# A minibinder against a DUF309 domain: substitutions at the interface

The starting design is a helical minibinder of 87 residues, modelled with its first, fourth and fifth helices and an intervening loop against a DUF309 domain-containing protein from Ignavibacteria. Every structure here is computed, and every effect on binding is a prediction rather than a measurement.

Target sequence: MKDISIGINYFNSADFFLAHDFFEELWADCDREDRKFFQGLIQVSVGCYHLTCNNYSGALNQLNKGILKLNDYLPSYYNLNLIDFKNNIDKLIIELKGYFLNQSKKIDVGIIPTIKFN

Starting design: MAETEEERRERIRRLAELIAEYEATPEGRRLIEEAARATDEELLELAERLKGYPPEERRLTIRAAFSRRLLEGSPVVKRIYRETASL

Predicted structure:
């Protein structure tokens, strides 16, 4: 299996399309128990990509789906600090939900978090 | 030197600003509406037409106009994005 750190580096560099594409390669080759984990990383990457393209409904939808999948791998998987990442994505989801309740509210896309290793 | 966290945040903000500026133009609005209604074959034709644009404008147009189709998992859109992505 290719090194997951390559996809993590794409994600942390805000290259979200390349991150999702790399995680899809890992997903295609992974063991059965890892399928949901990589699907979660794919969906969070797609959600962040849409956020940088100002597609807030697509971002919210994918972030929710991705985080739901990653919840099964808390607090850590592949030496990733997933609980830290989830907490920061949840803050972003709260901001997006607030946008839909009050569309004058601005989303600071700069708060998209990085994924840290333990 | 590696990018600082603040530099990363500002780069992300700037990308979203550039896409919003593009969406505010008559050209941007027209291309977004065209892509939203396009078949896969029409998306390929649009992507081919965009090759006549400056590279950065082509990338912004594809990001702004084709992003919804990426959520749908379209193989055509993924191919177009790969052809325009830089590493």
């Amino acid at each position: 299996m290719k090194d997951i750190s390559i996809g993590i580096n794409y994600f942390n560099s805000a290259d979200f399309f390349l991150a999702h594409d790399f995680f899809e390669e890992l997903w295609a080759d992974c063991d059965r128990e890892d399928r949901k984990f990589f699907q979660g990383l794919i969906q969070v990457s797609v959600g962040c990509y849409h956020l940088t393209c100002n597609n807030y409904s697509g971002a919210l939808n994918q972030l929710n789906k991705g985080i739901l999948k990653l919840n099964d791998y808390l607090p850590s998987y592949y030496n990733l600090n997933l609980i830290d990442f989830k907490n920061n994505i949840d803050k972003l989801i709260i901001e997006l939900k607030g946008y839909f309740l009050n569309q004058s509210k601005k989303i600071d896309v700069g708060i998209i978090p990085t994924i840290k290793f333990n | 030197m590696a990018e600082t966290e603040e530099e990363r945040r500002e780069r992300i903000r700037r990308l979203a600003e550039l896409i919003a500026e593009y969406e505010a133009t008559p050209e941007g609005r027209r291309l977004i509406e065209e892509a939203a209604r396009a078949t896969d074959e029409e998306l390929l034709e649009l992507a081919e037409r965009l090759k006549g644009y400056p590279p950065e404008e082509r990338r912004l147009t594809i990001r702004a106009a084709f992003s919804r189709r990426l959520l749908e998992g379209s193989p055509v859109v993924k191919r177009i994005y790969r052809e325009t992505a830089s590493l």

On the binder's first helix, Arg8 and Arg11 hydrogen-bond to the target's main chain, Ile12 sits against target Ala14 and Val109, and Arg13 pairs with target Asp108. Further along, binder Ala16 and Ile19 meet target Asn54 and Cys53, respectively.

Ser67, on the binder's fourth helix, also touches Cys53. The loop residues Leu70 and Leu71 lie on a patch formed by target Phe17, Tyr49 and His50. From the fifth helix, Tyr81 contacts the same aromatic surface, while Lys78 and Arg82 form salt bridges with target Glu24 and Asp21.

Each mutant is made from, and compared with, the best design so far, which is called the template.

## p.Ser67Gly

The substitution p.Ser67Gly, in the binder's fourth helix, is predicted to be tolerated, and the template stays as it is. Serine rests against target Cys53, whereas glycine gives up that contact and only grazes target Tyr49 and His50. In this setting, the small serine side chain appears to contribute little that the complex cannot do without.

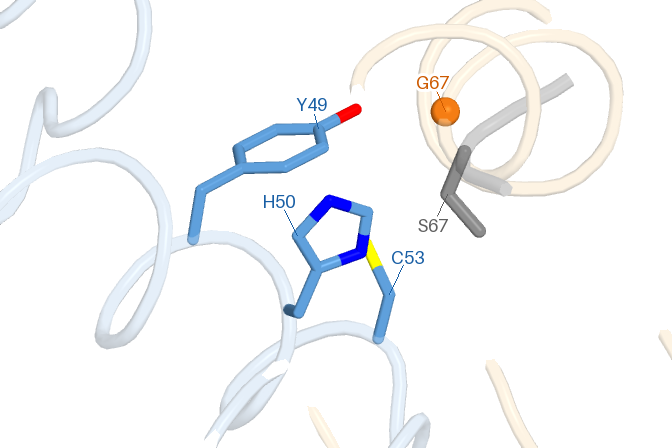
p.Ser67Gly beside target Tyr49, His50 and Cys53, with the old side chain in gray, the new residue in orange and target residues in blue. Throughout, dashed lines are the polar contacts of just the one model drawn; the text counts only contacts that most of the models share.

## p.Arg82His

With p.Arg82His, in the fifth helix, the mutant ranks about level with the template and is not retained. Arginine lies against target Phe17 and forms a salt bridge with Asp21. The shorter histidine still reaches Asp21, now by a hydrogen bond, and leans on target Leu18.

Elsewhere, binder Arg63 gains a hydrogen bond to target Thr52, and binder Ser67 and Leu71 pick up contacts with Tyr49 and Val46. Binder Tyr81 loses its hydrogen bond to Tyr49. These changes may roughly cancel.

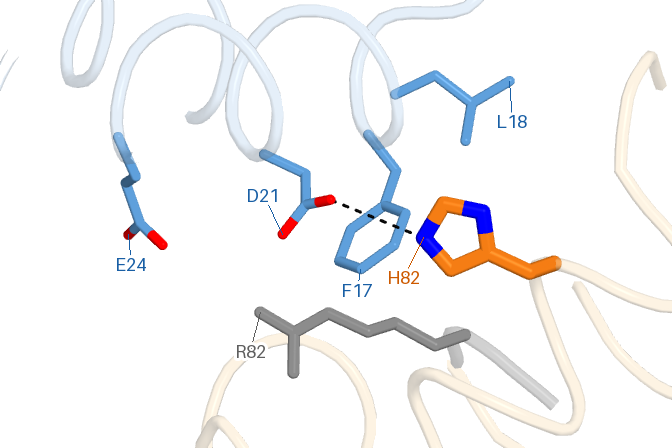
p.Arg82His with target Phe17, Leu18, Asp21 and Glu24.

## p.Ala16Leu

The first-helix substitution p.Ala16Leu is predicted to be severely damaging and is discarded. In the template, Ala16 hydrogen-bonds to target Asn54 through its main chain, which brings the helix close to the target surface. The mutant cannot be placed with confidence, so there are no new contacts to inspect. Leucine has the same main-chain groups as alanine, which makes its extra bulk the likely problem.

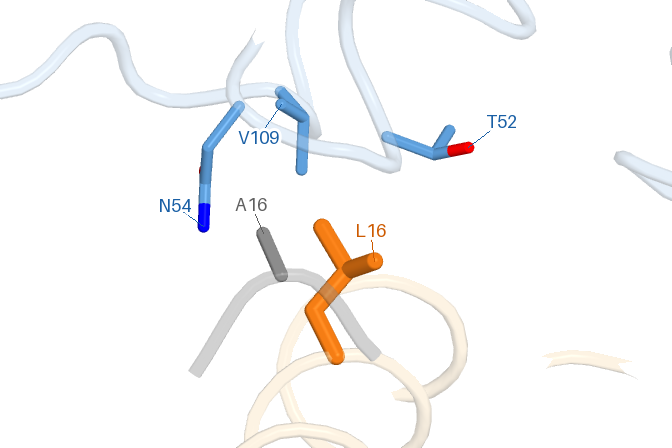
p.Ala16Leu near target Thr52, Asn54 and Val109.

## p.Ile12Met

One turn earlier, p.Ile12Met leaves the modelled interface about as good as before, so isoleucine stays. Methionine keeps the contacts with target Ala14 and Val109 and extends to Phe16, Gly110 and Ile112. Binder Arg13 and Ala16 also come to touch Val109, while Arg13 leaves Gly110. This largely nonpolar site seems to accept either aliphatic side chain, and the wider reach brings no evident advantage.

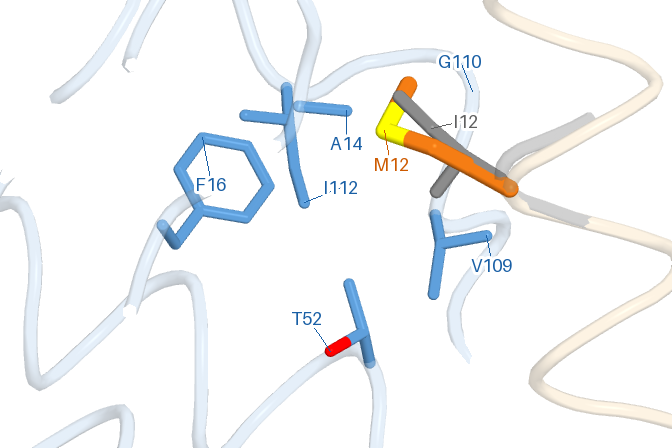
p.Ile12Met among target Ala14, Phe16, Val109, Gly110 and Ile112.

## p.Ser86Glu

Near the binder's C terminus, p.Ser86Glu is expected to leave affinity essentially unchanged and is not carried forward. Neither serine nor glutamate makes a lasting contact with the target. The added negative charge presumably faces solvent.

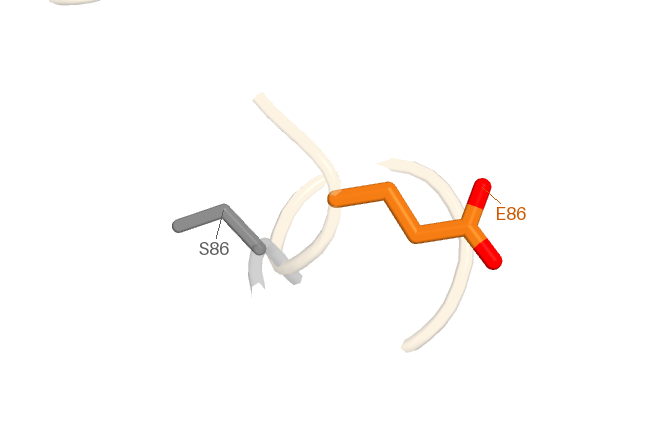
p.Ser86Glu, with no target residue close enough to be drawn.

## p.Ala20His

The mutant carrying p.Ala20His, in the first helix, ranks much the same as the template, which is kept. Alanine only brushes target Asn54, and histidine brushes Asn54 and Lys106. Position 20 seems to lie at the rim of the interface, where a ring fits without engaging anything firmly.

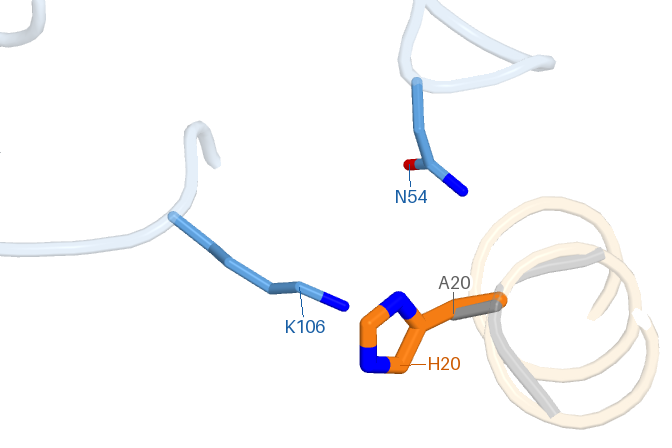
p.Ala20His next to target Asn54 and Lys106.

## p.Ile12His

The substitution p.Ile12His is expected to reduce affinity sharply and is dropped. Where isoleucine sits against target Ala14 and Val109, histidine leaves the binder without a reliable modelled position. Since methionine is accepted here, length alone is an unlikely cause. More probably, a rigid, polar ring suits this hydrophobic site poorly, because its nitrogens would be shielded from water without good hydrogen-bond partners.

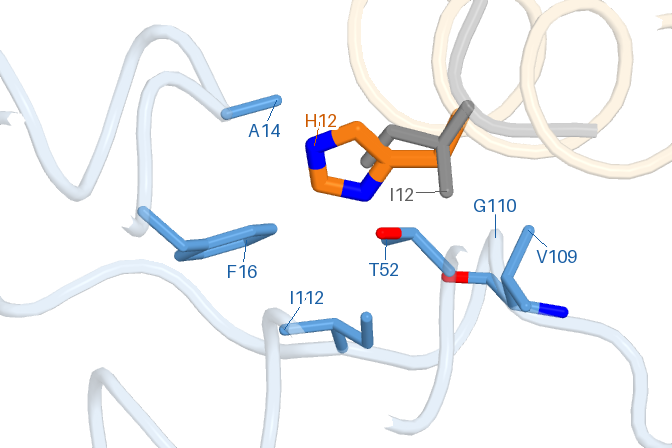
p.Ile12His among target Ala14, Phe16, Val109, Gly110 and Ile112.

## p.Arg8Tyr

With p.Arg8Tyr, early in the first helix, the modelled interface deteriorates greatly, and the template is unchanged. Arg8 hydrogen-bonds to the main chain of target Asn12, Ile112 and Pro113 and lies against Thr114, linking segments that are far apart in sequence. No dependable arrangement emerges for the mutant. A guanidinium group can donate hydrogen bonds to several carbonyls at once, and a tyrosine hydroxyl probably cannot take over that role.

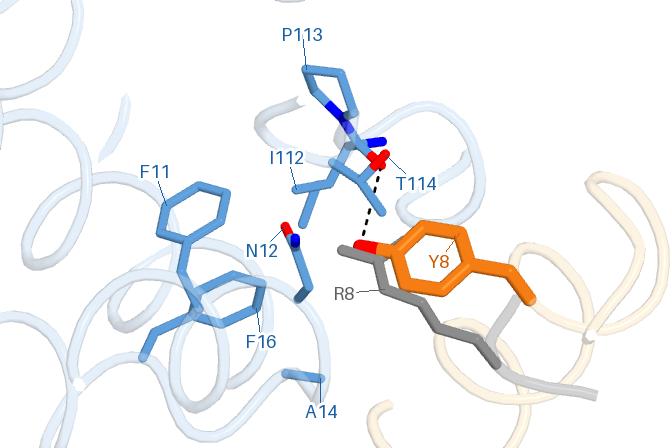
p.Arg8Tyr near target Asn12, Ile112, Pro113 and Thr114.

## p.Ser67Asp

In the fourth helix, p.Ser67Asp is predicted to be neutral and is not adopted. Aspartate keeps the serine's contact with target Cys53 and adds hydrogen bonds to His50 and Asn55. These may only repay the cost of taking a carboxylate partly out of water. With glycine also tolerated, the position looks permissive toward small residues in this template.

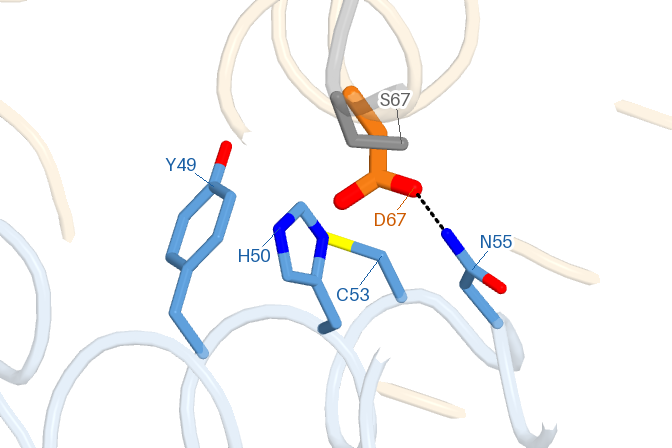
p.Ser67Asp with target Tyr49, His50, Cys53 and Asn55.

## p.Arg8Ser

The p.Arg8Ser mutant ranks worse than the template and is set aside. Serine loses the arginine's main-chain hydrogen bonds and makes only glancing contact with target Ser13 and Ala14.

Its neighbours adjust: binder Glu5 meets target Thr114, Arg9 hydrogen-bonds to the main chain of Gly110, and Arg11 pairs with Asp15, while Arg13 loses its contact with Gly110. This may be partial compensation, possible because serine is small, but it does not appear to replace the link that arginine provides.

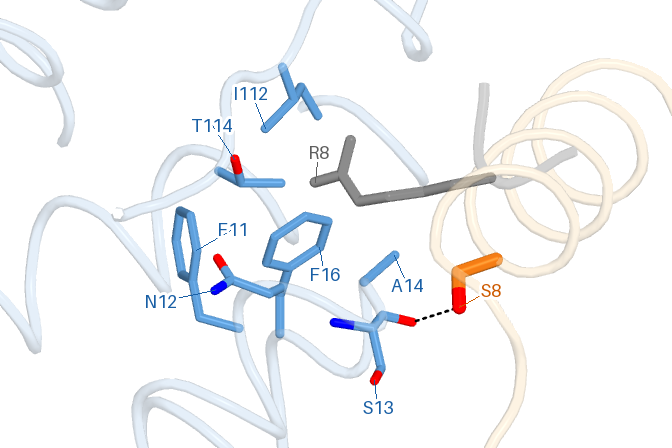
p.Arg8Ser near target Asn12, Ser13, Ala14, Ile112 and Thr114.

## p.Lys78Gln

In the fifth helix, p.Lys78Gln makes no appreciable difference to the ranking, and lysine is retained. The salt bridge with target Glu24 disappears, leaving glutamine only lightly touching Phe17, His20 and Glu24. Ion pairs near solvent often contribute little because water competes for both partners, and that may be the case here.

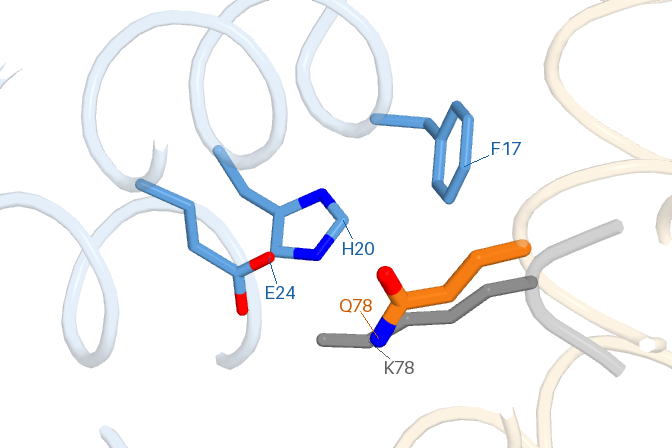
p.Lys78Gln beside target Phe17, His20 and Glu24.

## p.Arg9Leu

For p.Arg9Leu, in the first helix, the prediction is a large loss of affinity, and the mutant is rejected. Arg9 simply rests on target Gly110 in the template, yet with leucine the complex has no well-determined geometry. That modest contact does not explain so large an effect, although charge or side-chain shape could be involved.

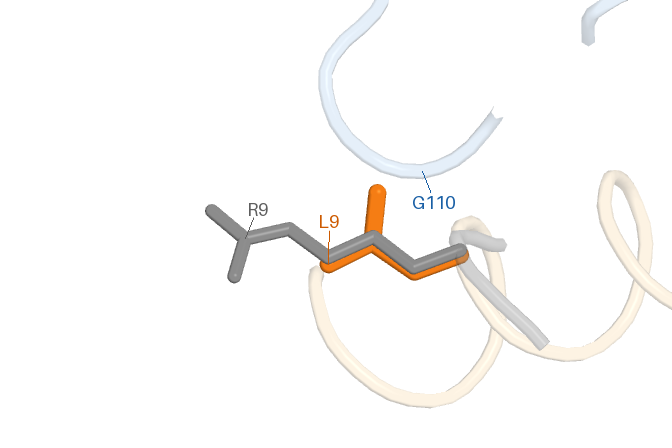
p.Arg9Leu next to target Gly110.

## p.Arg8Gln

The substitution p.Arg8Gln is predicted to be highly damaging, so the template keeps arginine. The modelling yields no trustworthy placement for this mutant. Glutamine can donate hydrogen bonds, but it is neutral and shorter, and probably cannot span target Asn12, Ile112 and Pro113. Taken with tyrosine and serine, this suggests that the site needs arginine's combination of reach, charge and donor groups. Why serine fares less badly remains uncertain.

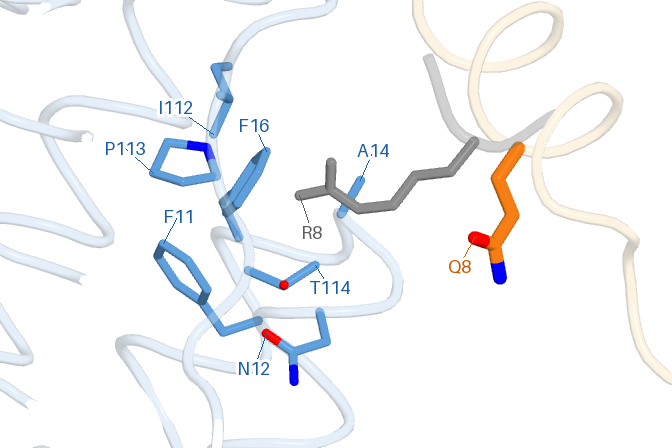
p.Arg8Gln, laid onto the template's pose, near target Asn12, Ile112, Pro113 and Thr114.

## p.Leu15Gly

With p.Leu15Gly, in the first helix, the modelled interface improves, and this mutant becomes the template. Leucine makes only marginal contact with target Thr52, and glycine has no persistent target contact. Meanwhile, binder Arg63 gains a hydrogen bond to Thr52.

Removing the leucine may give the surrounding residues room to settle. The new bond is unlikely to be the whole explanation, because it also appears with p.Arg82His, which brings no net gain.

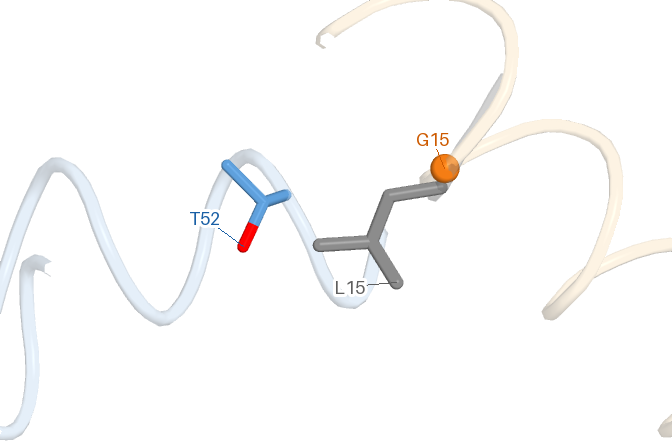
p.Leu15Gly near target Thr52.

## p.Leu70Asp

The loop substitution p.Leu70Asp is expected to enhance affinity and joins Gly15 in the template. Leucine lies against target Phe17 and Tyr49, whereas aspartate has no stable contact with the target. Binder Leu71 shifts from His50 to Phe17, and the main chain of binder Ser67 gains a hydrogen bond to target Asn55.

The benefit therefore seems indirect. Aspartate is comfortable in solvent and common in turns, and it may let the loop adopt a shape that seats its neighbours better.

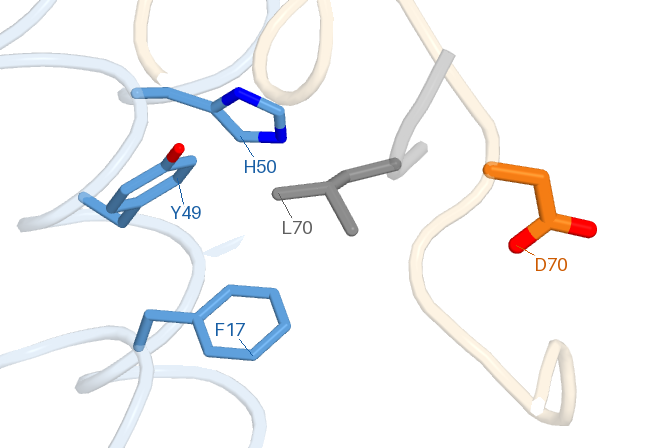
p.Leu70Asp with target Phe17, Tyr49 and His50.

## p.Leu71Asp

At the adjacent position, p.Leu71Asp is predicted to be strongly advantageous and is carried forward with Gly15 and Asp70. In the template, Leu71 touches target Phe17, Val46 and Tyr49, and aspartate keeps none of these contacts. Instead, binder Glu72 moves onto Phe17, while binder Ser67 settles against Tyr49 and adds a side-chain hydrogen bond to Asn55.

The loop appears to reorganise, with the aspartate turned away and the flanking residues covering the patch. This result is obtained with Asp70 already present and may depend on it.

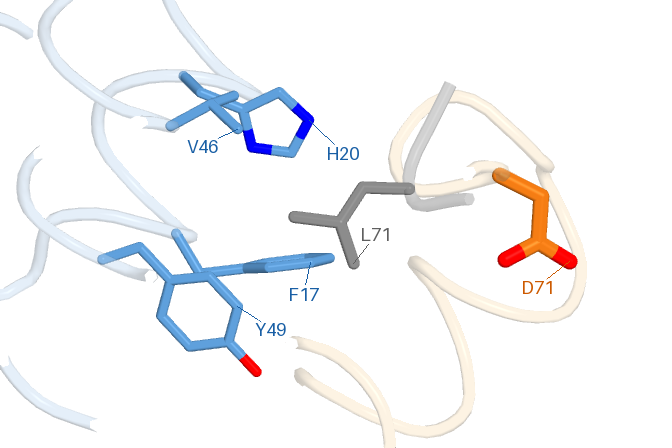
p.Leu71Asp with target Phe17, His20, Val46 and Tyr49.

## p.Ile19Tyr

The first-helix mutant p.Ile19Tyr ranks far worse than the template and is not kept. Tyrosine touches target Cys53 just as isoleucine does, and binder Arg63 even gains contacts with Tyr49, Thr52 and Cys53. However, binder Ala16 loses its main-chain hydrogen bond to Asn54, and binder Glu72 loses both its contact with Phe17 and its main-chain bond to His20. The larger ring may act as a wedge, disturbing the first helix and the loop together.

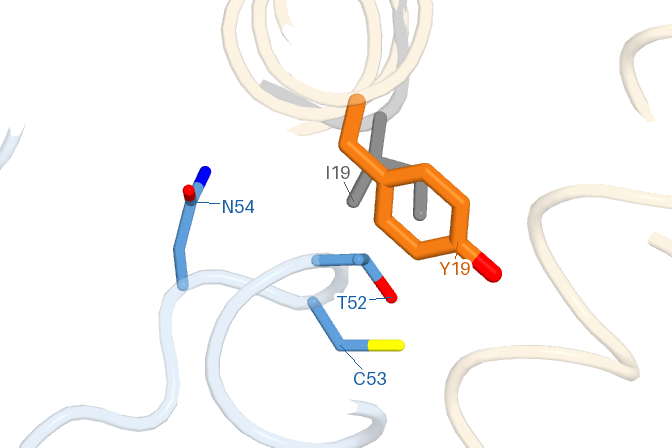
p.Ile19Tyr near target Thr52, Cys53 and Asn54.

## The final design

The best design combines p.Leu15Gly, p.Leu70Asp and p.Leu71Asp. It ranks far better than the starting design, and its interface is predicted with confidence.

Final design: MAETEEERRERIRRGAELIAEYEATPEGRRLIEEAARATDEELLELAERLKGYPPEERRLTIRAAFSRRDDEGSPVVKRIYRETASL

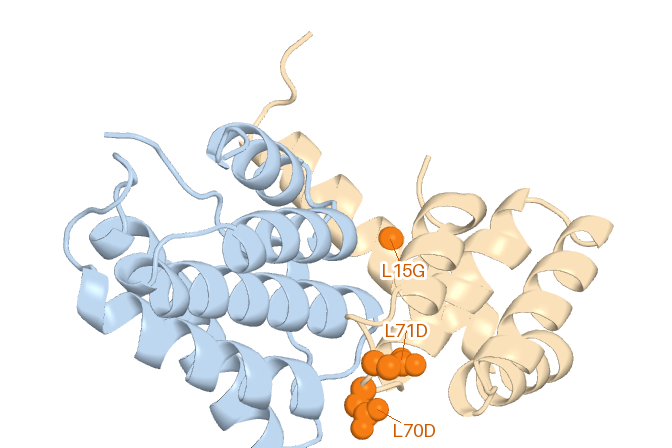
The final complex, with the target in pale blue, the binder in pale orange and the side chains that differ from the start as orange spheres.

## What this target wants from a binder

The predictions favor leaving the first helix's main contacts intact. Binder position 8 calls for arginine, which ties the target's main chain at Asn12 to that at Ile112. Arg9 is also best kept, although its role is unclear. Position 12 suits an aliphatic side chain, isoleucine or methionine, against target Ala14 and Val109. Around target Cys53 and Asn54 space appears limited, favoring alanine at 16, isoleucine at 19 and glycine over leucine at 15.

On the other side of the site, the models favor aspartates at 70 and 71, neither holding a steady contact with the target. Binder Ser67 then hydrogen-bonds to target Tyr49, His50 and Asn55, while binder Glu72, Val77 and Tyr81 gather around Phe17. Lys78 and Arg82 face the acidic Asp21 and Glu24, although each could be replaced singly in the starting design with little predicted cost.

The changes to avoid are replacing Arg8, putting leucine at 9 or a polar ring at 12, and adding bulk at 16 or 19. Extra contacts alone are a poor guide here, since every substitution predicted to help removes a leucine and appears to work through the residues around it.